One aspartate stands out on this surface: a negative charge beside a greasy stretch of helix, within reach of a loop rich in small residues. It belongs to the FMN-binding protein of Brenneria rubrifaciens, the target here.

Target sequence: MKKLIPAMLTALTLSFSLSAHSSATAPYKDGTYTGKGQGKEGEIEVSVSIKDGQIVNAEVVKHEDTEALMMGVVDNVVPELIEKQDINDVDAVTGATMSSDGVINAIKQALEQAKN

That aspartate is D75. Near it lie L69, M71 and G72, then the loop T94, G95, A96, which runs into T97, M98 and S99. D65 and E67 add more negative charge, and K40 is the one positive residue at the site.

The binder is a nanobody, numbered sequentially along its chain.

Starting binder: QVQLQESGGGLVQAGGSLRLSCKASGITVDESNMTWYRQAPGKERELVALILFGKAPRTVDSVKGRFTISRDNVQNTVYLEMNNLKPEDTAVYYCNAQEFDGGPEYWGQGTQVTVSS

Here is the predicted structure of the unmutated complex.
Amino acid sequence: MKKLIPAMLTALTLSFSLSAHSSATAPYKDGTYTGKGQGKEGEIEVSVSIKDGQIVNAEVVKHEDTEALMMGVVDNVVPELIEKQDINDVDAVTGATMSSDGVINAIKQALEQAKN
Amino acid sequence: QVQLQESGGGLVQAGGSLRLSCKASGITVDESNMTWYRQAPGKERELVALILFGKAPRTVDSVKGRFTISRDNVQNTVYLEMNNLKPEDTAVYYCNAQEFDGGPEYWGQGTQVTVSS
Repeated sequence: MKKLIPAMLTALTLSFSLSAHSSATAPYKDGTYTGKGQGKEGEIEVSVSIKDGQIVNAEVVKHEDTEALMMGVVDNVVPELIEKQDINDVDAVTGATMSSDGVINAIKQALEQAKN
Repeated sequence: QVQLQESGGGLVQAGGSLRLSCKASGITVDESNMTWYRQAPGKERELVALILFGKAPRTVDSVKGRFTISRDNVQNTVYLEMNNLKPEDTAVYYCNAQEFDGGPEYWGQGTQVTVSS
């Protein structure tokens, strides 16, 4: 019971022309990418996950900064990144600027590797 | 000149509640990163709860739903409300303050919490 109709519906979807988000190419290749940035006390490493051309998660996988500051940074930076999909629109956490900058720069490095 | 004074610790039975206070002087709690840590005998000091400047309160997963951090800007005091206490919560609880990332951290002397079974 094959759905030959899905192929035709795909064509109709194209004629519907509501491939609204990326009319050409998604900005990122699917996968998991790591990036590094300089934190307050040492190097910060992050893992960024891309699915369906979208940033779906970022995690700090290694750091030597203050745990409390890093927790606060992740709690604010990652949701904002997922909402905005553009790391350049994400704000540093004021009370944790050095840790924020390290995380943000690590994410930038990961996203450079993910670019189409 | 910055001083943090913890109070409110003591002996409590499992399932009980305590409210810790951290009264600050020389520093303004609503303009600082405020954090609670604890250290059990033979263990490393561990994070419990935080309020970063301008951000919402947060607790670590091991005490989520049982502990709440808050502050009173008029009294210049930070609280740790601890409910449904367990023997593993037994520790010295420390208040920490930092006005900005990269600046000095200030510590209180700690208050003992002992939870008996």

Its CDR1 residue N33 meets L69 and G95, its CDR2 lies over the helix and reaches T94, and D101 of CDR3 meets L69, A96 and M98. Every structure and every binding effect described here is computed, not measured. Each variant is compared with the template, the best design so far, and a mutation joins the template only when binding is predicted to improve.

If you can, please tell me: with the F53I variant, in CDR2, does the binder become less sticky toward the target?

Prediction: No, it becomes stickier, and I53 joins the template. F53 packs against the target's T94, while I53 only grazes T94 and G95. N33 also loses its packing on G95. These lighter contacts don't explain the gain.

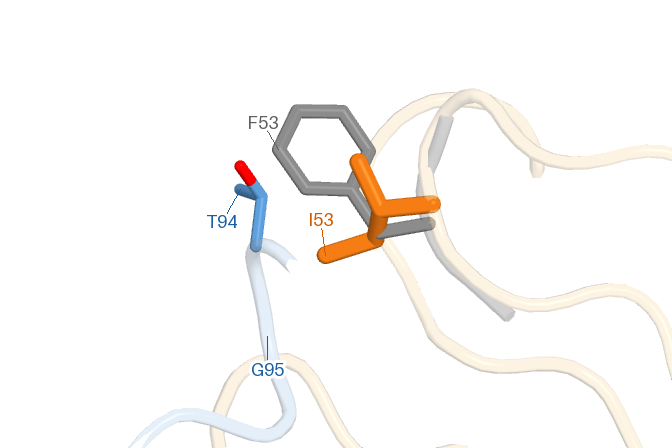
F53I in close-up, with the old side chain gray, the new one orange, and the target's T94 and G95 blue. Here and below, any dashes link polar atoms that lie close in one sampled model; the description keeps to bonds found in a majority of the models.

What's the likely effect of R58N, also in CDR2?

Prediction: Likely a loss in binding, so R58 stays. R58 packs on the target's M71 and D75 and forms a salt bridge with D75. N58 still packs on M71, but has only a hydrogen bond to D75. The shorter, uncharged side chain probably holds this edge less fully.

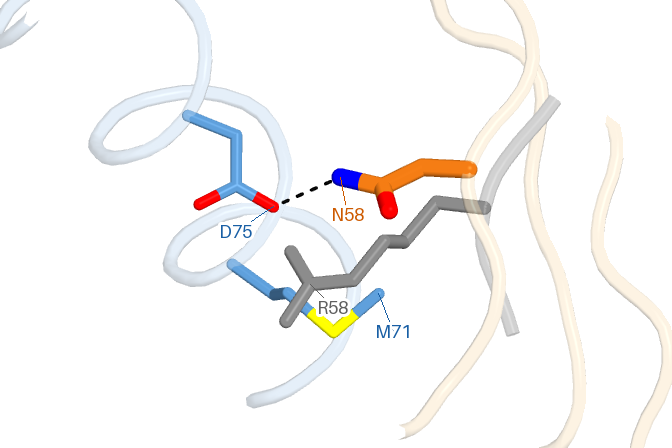
R58N in close-up, with the target's M71 and D75.

If N33W were made in CDR1, would you call the result a stronger or weaker binder?

Prediction: Much weaker, and the template keeps N33. That residue packs on the target's L69 and hydrogen-bonds to the backbone of G95. For W33 the model finds no placement it can trust. The large aromatic side chain may simply be too bulky here.

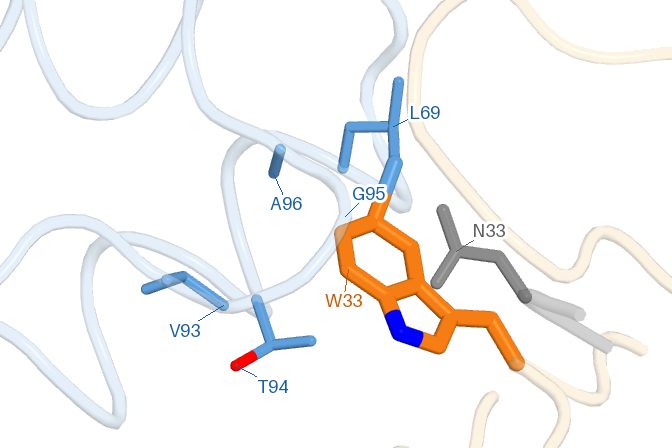
N33W in close-up, with the target's L69, V93, T94, G95 and A96.

Would you keep or drop the variant that joins N33V, in CDR1, to F100D, in CDR3?

Prediction: Keep it; binding improves, and both mutations enter the template. V33 gives up the hydrogen bond of N33 but packs on both L69 and G95 of the target. D100 skims G95, just as F100 does. Elsewhere L47 loses E67, L50 loses M71 and K55 loses V93. An apolar side chain plausibly suits L69, though the pair can't be credited separately.

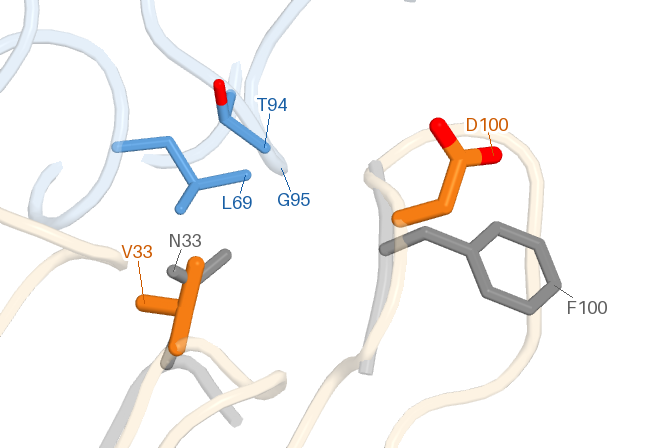
N33V and F100D in close-up, with the target's L69, T94 and G95.

If you can, please tell me: with the D101S variant, in CDR3, does the binder become less sticky toward the target?

Prediction: Yes, far less sticky, so D101 stays. D101 packs on the target's L69, A96 and M98, its side chain hydrogen-bonds to the backbone of T97, M98 and S99, and its own backbone pairs with that of G95. S101 keeps no steady contact with the target. A short, uncharged side chain is probably a poor stand-in for the acid.

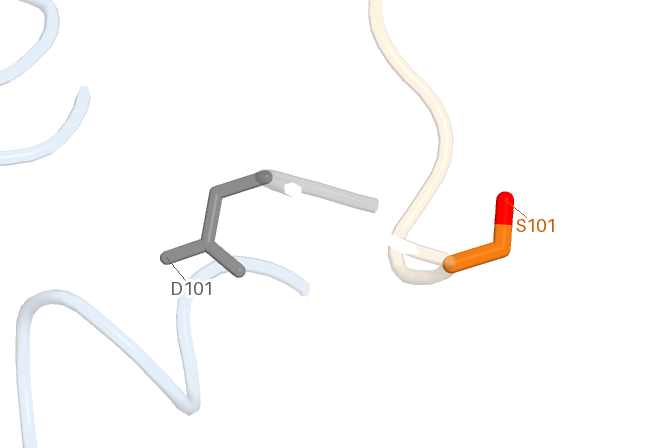
D101S in close-up, the old binder laid onto the new pose, with no target residue close enough to be drawn.

What's the likely effect of R58K, in CDR2?

Prediction: Likely a loss in binding, and R58 remains in the template. K58 keeps both the packing and the salt bridge with the target's D75, but no longer packs on M71. Since the charge pairing survives, the weaker hold on M71 may be part of the cost.

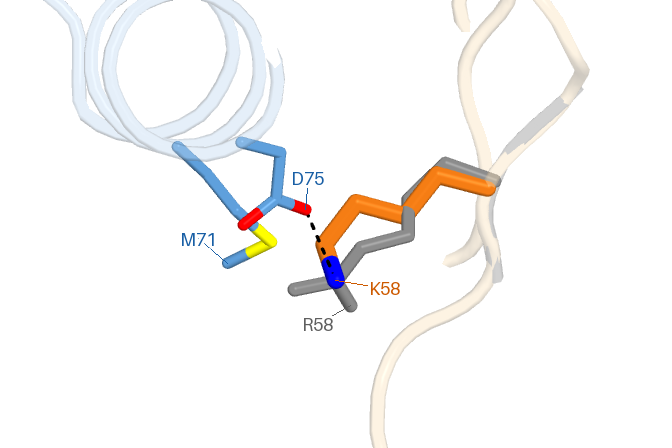
R58K in close-up, with the target's M71 and D75.

If D101E were made in CDR3, would you call the result a stronger or weaker binder?

Prediction: Stronger, and E101 joins the template. It keeps D101's packing on the target's L69, A96 and M98 and adds K40 and S99. It also gains a hydrogen bond to S99 itself, while losing the one to the backbone of T97. L47 now packs on E67. E101 does sit near the like charge of D65, but the longer acid's extra reach probably outweighs that.

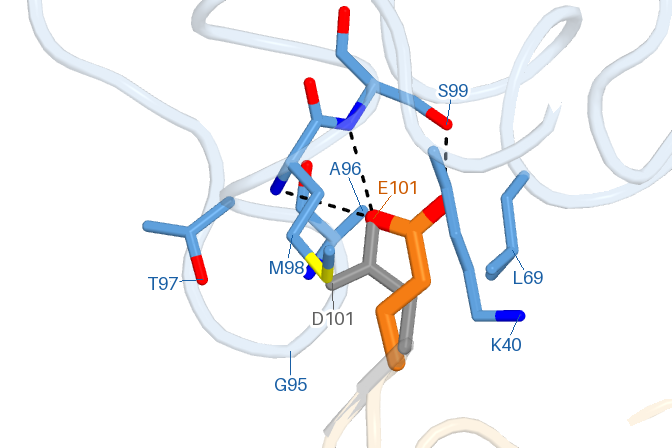
D101E in close-up, with the target's K40, L69, G95, A96, T97, M98 and S99.

Would you keep or drop the variant that pairs R58E, in CDR2, with D100Y, in CDR3?

Prediction: Keep it; binding improves, and the template takes on both mutations. R58's salt bridge with the target's D75 gives way to a like charge close by, and its packing on M71 goes too. E58 still packs on D75 and hydrogen-bonds to N76. Y100 only skims G95, while L50 gains packing on A68 and M71. The new bond to N76 may offset the repulsion, but the two mutations can't be told apart here.

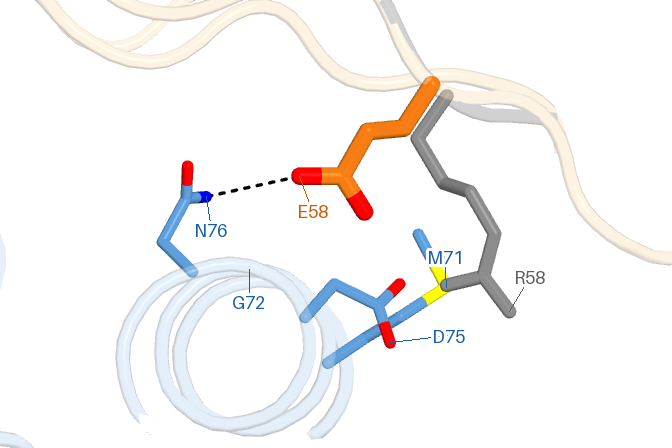
R58E in close-up, with the target's M71, G72, D75 and N76.

If you can, please tell me: with V33W in CDR1 and Y100D in CDR3, does the binder become less sticky toward the target?

Prediction: Yes, far less sticky, so V33 and Y100 stay. V33 packs on the target's L69 and G95; W33 packs on T66 and L69 and leaves G95. D100 skims G95 much as Y100 does. L50 loses A68, and E101 loses its hydrogen bond to the backbone of T97. Tryptophan's bulk is a plausible cause, but this pair alone can't prove it.

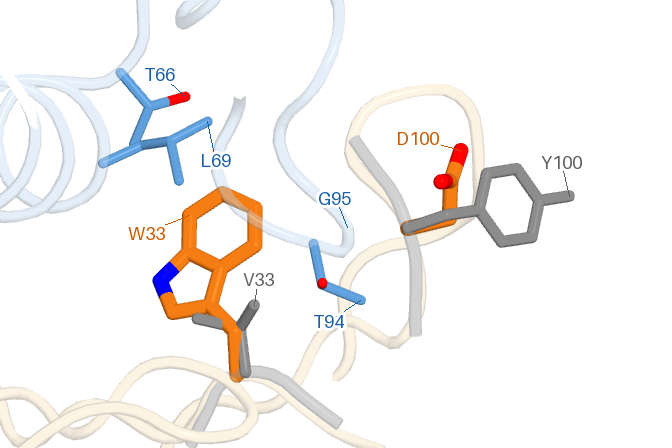
V33W and Y100D in close-up, with the target's T66, L69, T94 and G95.

What's the likely effect of L50V, in CDR2?

Prediction: Likely no real change, and the template keeps L50. L50 packs on the target's A68 and M71, while the smaller V50 packs on A68 alone. K55 picks up V93. Both side chains are apolar, which may be why the swap is tolerated.

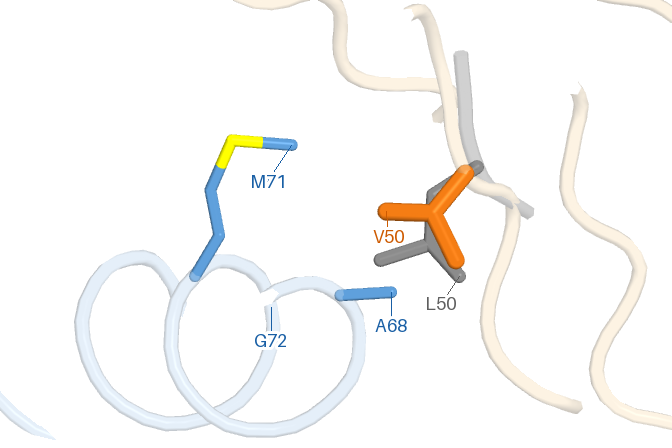
L50V in close-up, with the target's A68, M71 and G72.

If V33W were made on its own in CDR1, would you call the result a stronger or weaker binder?

Prediction: Much weaker, so V33 stays. W33 packs on the same target residues as V33, L69 and G95, and the only listed loss is E101's hydrogen bond to the backbone of T97. The contacts barely account for so large a drop; the bulk of the side chain is the likelier problem. Tryptophan needs no partner mutation to do this damage.

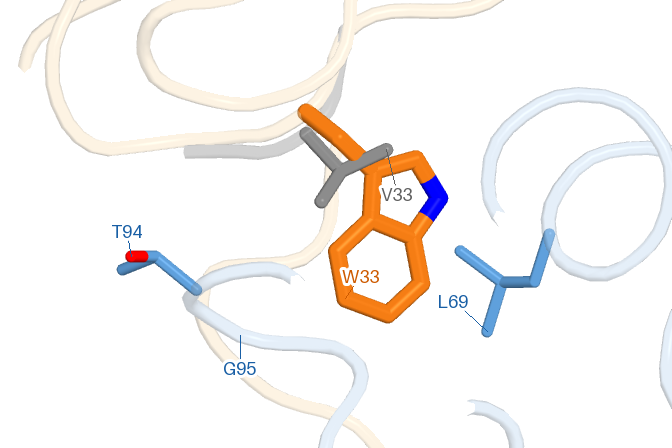
V33W in close-up, with the target's L69, T94 and G95.

Would you keep or drop the variant with L52V, in CDR2, and E101R, in CDR3?

Prediction: Drop it; binding suffers badly, and the template is unchanged. The binder settles in a different pose. L52 leaves the target's G72 and V93, and V52 packs on V56 and I82 instead. R101 gives up E101's whole network for packing on V74 and a salt bridge with D75. Reversing the charge at 101 probably hurts, though L52V may share the blame.

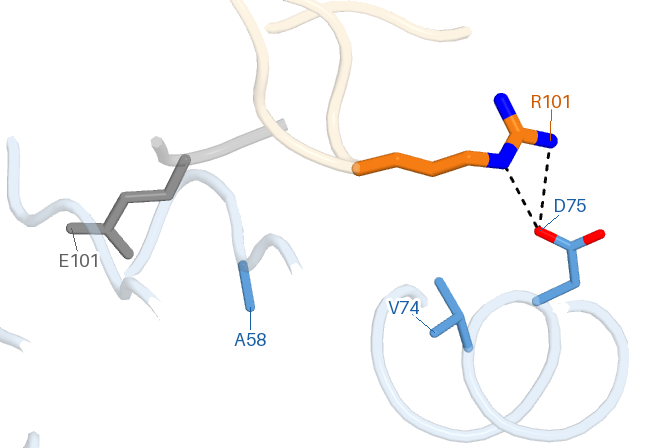
E101R in close-up, the old binder laid onto the new pose, with the target's A58, V74 and D75.

If you can, please tell me: with the L52Y variant, in CDR2, does the binder become less sticky toward the target?

Prediction: Yes, far less sticky, and L52 stays. L52 packs on the target's G72 and V93, whereas Y52 can't be placed with any confidence. A larger aromatic ring carrying a polar group may not fit where leucine does.

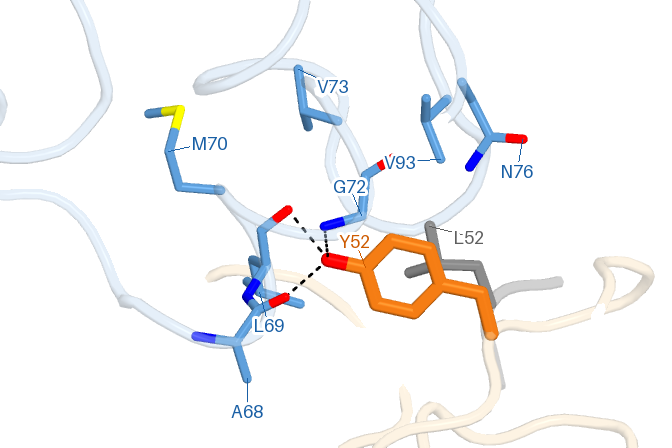
L52Y in close-up, with the target's A68, L69, M70, G72, V73, N76 and V93.

What's the likely effect of combining E58M, in CDR2, with Q98L, in CDR3?

Prediction: Likely a loss in binding, so E58 and Q98 remain. M58 packs on the target's M71, G72 and D75 but loses E58's hydrogen bond to N76. L98 packs on L69, which Q98 only brushes, and L50 loses A68. Greasy contact grows, yet binding is predicted to fall; the missing polar bond may matter, though the mutations aren't separated.

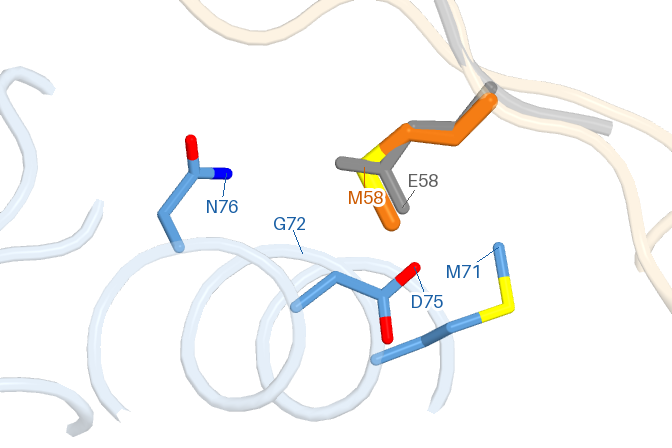
E58M in close-up, with the target's M71, G72, D75 and N76.

If Y100D were made alone in CDR3, would you call the result a stronger or weaker binder?

Prediction: Neither; it is comparable to before, and the template keeps Y100. Y100 skims the target's G95, and D100 skims G95 and T97. With so little contact either way, the side chain here probably matters little.

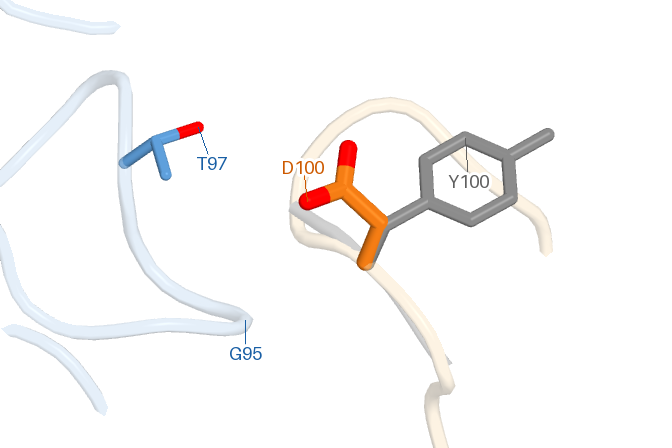
Y100D in close-up, with the target's G95 and T97.

Would you keep or drop the variant with two CDR3 mutations, Y100F and E101D?

Prediction: Drop it; binding suffers badly, and the template stands. D101 retains the backbone hydrogen bonds and the packing on the target's L69, A96 and M98, but loses K40 and both the packing on S99 and the hydrogen bond to S99 itself. F100 still skims G95, and L50 loses A68. The shorter acid's reach may be to blame, but the drop looks larger than these contacts suggest, and the mutations came together.

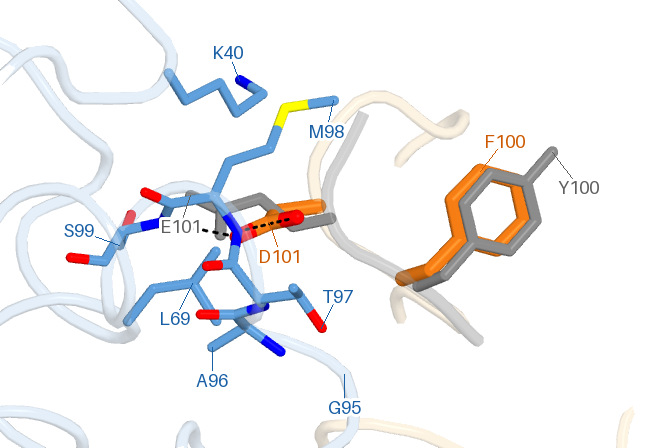
E101D and Y100F in close-up, with the target's K40, L69, G95, A96, T97, M98 and S99.

If you can, please tell me: with V33S in CDR1 and K55Q in CDR2, does the binder become less sticky toward the target?

Prediction: Yes, less sticky, so V33 and K55 stay. S33 drops the packing on the target's L69 and merely grazes G95. Q55 keeps K55's packing on N76 and adds a hydrogen bond there, plus packing on V93. L52 gains L69, but E101 loses K40. A small polar side chain probably suits L69 poorly, though K55Q could contribute.

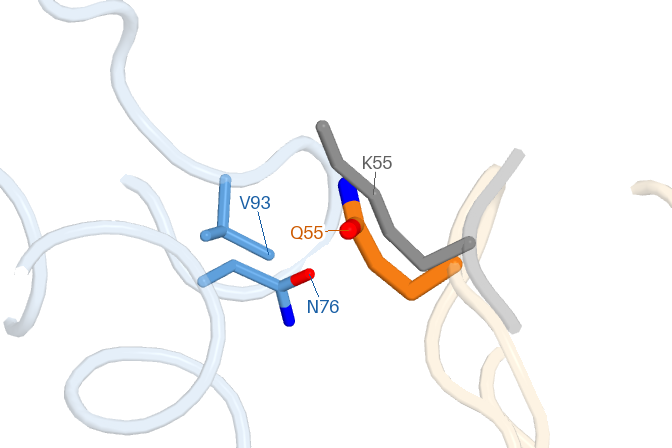
K55Q in close-up, with the target's N76 and V93.

What's the likely effect of E101P with G102S, both in CDR3?

Prediction: Likely a large loss in binding, and the template keeps E101 and G102. E101 holds K40, L69, A96, M98 and S99 of the target and bonds along the loop, while G102 just touches K40. Neither P101 nor S102 can be placed reliably. Proline has no acid to offer, which may well be the main cost, but G102S isn't tested apart.

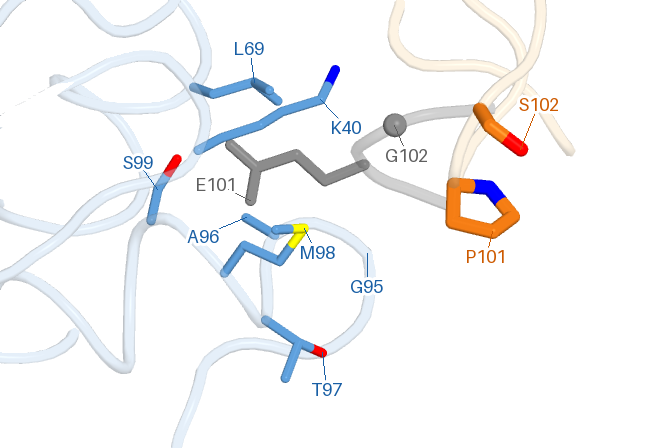
E101P and G102S in close-up, with the target's K40, L69, G95, A96, T97, M98 and S99.

If L52W and E58H were made together in CDR2, would you call the result a stronger or weaker binder?

Prediction: Much weaker, so L52 and E58 stay. W52 packs on the target's G72 and V93, as L52 does, and adds L69, G95 and A96. H58 packs on M71 and D75 and hydrogen-bonds to D75, but loses N76. V33 loses G95. More contact does not mean better predicted binding here; the bulk at 52 may crowd its neighbors, though E58H is not ruled out.

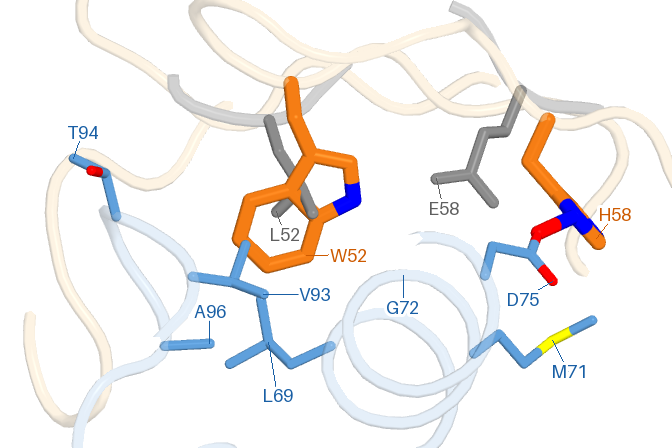
L52W and E58H in close-up, with the target's L69, M71, G72, D75, V93, T94 and A96.

The best design is therefore the template carrying N33V, F53I, R58E, F100Y and D101E, and it is predicted to bind far better than the starting nanobody.

Final binder: QVQLQESGGGLVQAGGSLRLSCKASGITVDESVMTWYRQAPGKERELVALILIGKAPETVDSVKGRFTISRDNVQNTVYLEMNNLKPEDTAVYYCNAQEYEGGPEYWGQGTQVTVSS

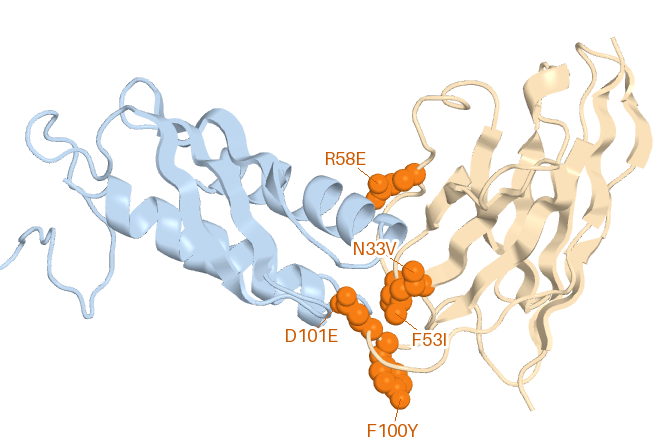
The whole final complex, with the target pale blue, the binder pale orange, and the side chains that differ from the start shown as orange spheres.

What does this target want from a binder? The predictions put most weight on position 101, where they favor glutamate: an acid long enough to bond along the T97 to S99 loop and reach K40. Aspartate serves less well, and serine, proline or arginine appear only in variants with large losses. At 33 they favor a compact apolar side chain, valine, against L69 and G95. Tryptophan fails there even alone, and serine fares worse in a paired test.

At 52, leucine suits G72 and V93. Tyrosine alone is very costly, and the variants with tryptophan or valine, each tested with a partner, also lose heavily. Position 58, beside D75 and N76, seems to want a polar side chain that reaches N76. Glutamate is the best found, but it arrived together with a change at 100, so its own share is uncertain; a positive charge facing D75 is not enough to settle the matter.

Isoleucine is favored over phenylalanine at 53, for reasons the contacts don't show. Position 50 accepts leucine or valine, and 100 accepts tyrosine or aspartate. Above all, the predictions advise against bulky aromatics at 33 and 52, and against giving up the acid at 101.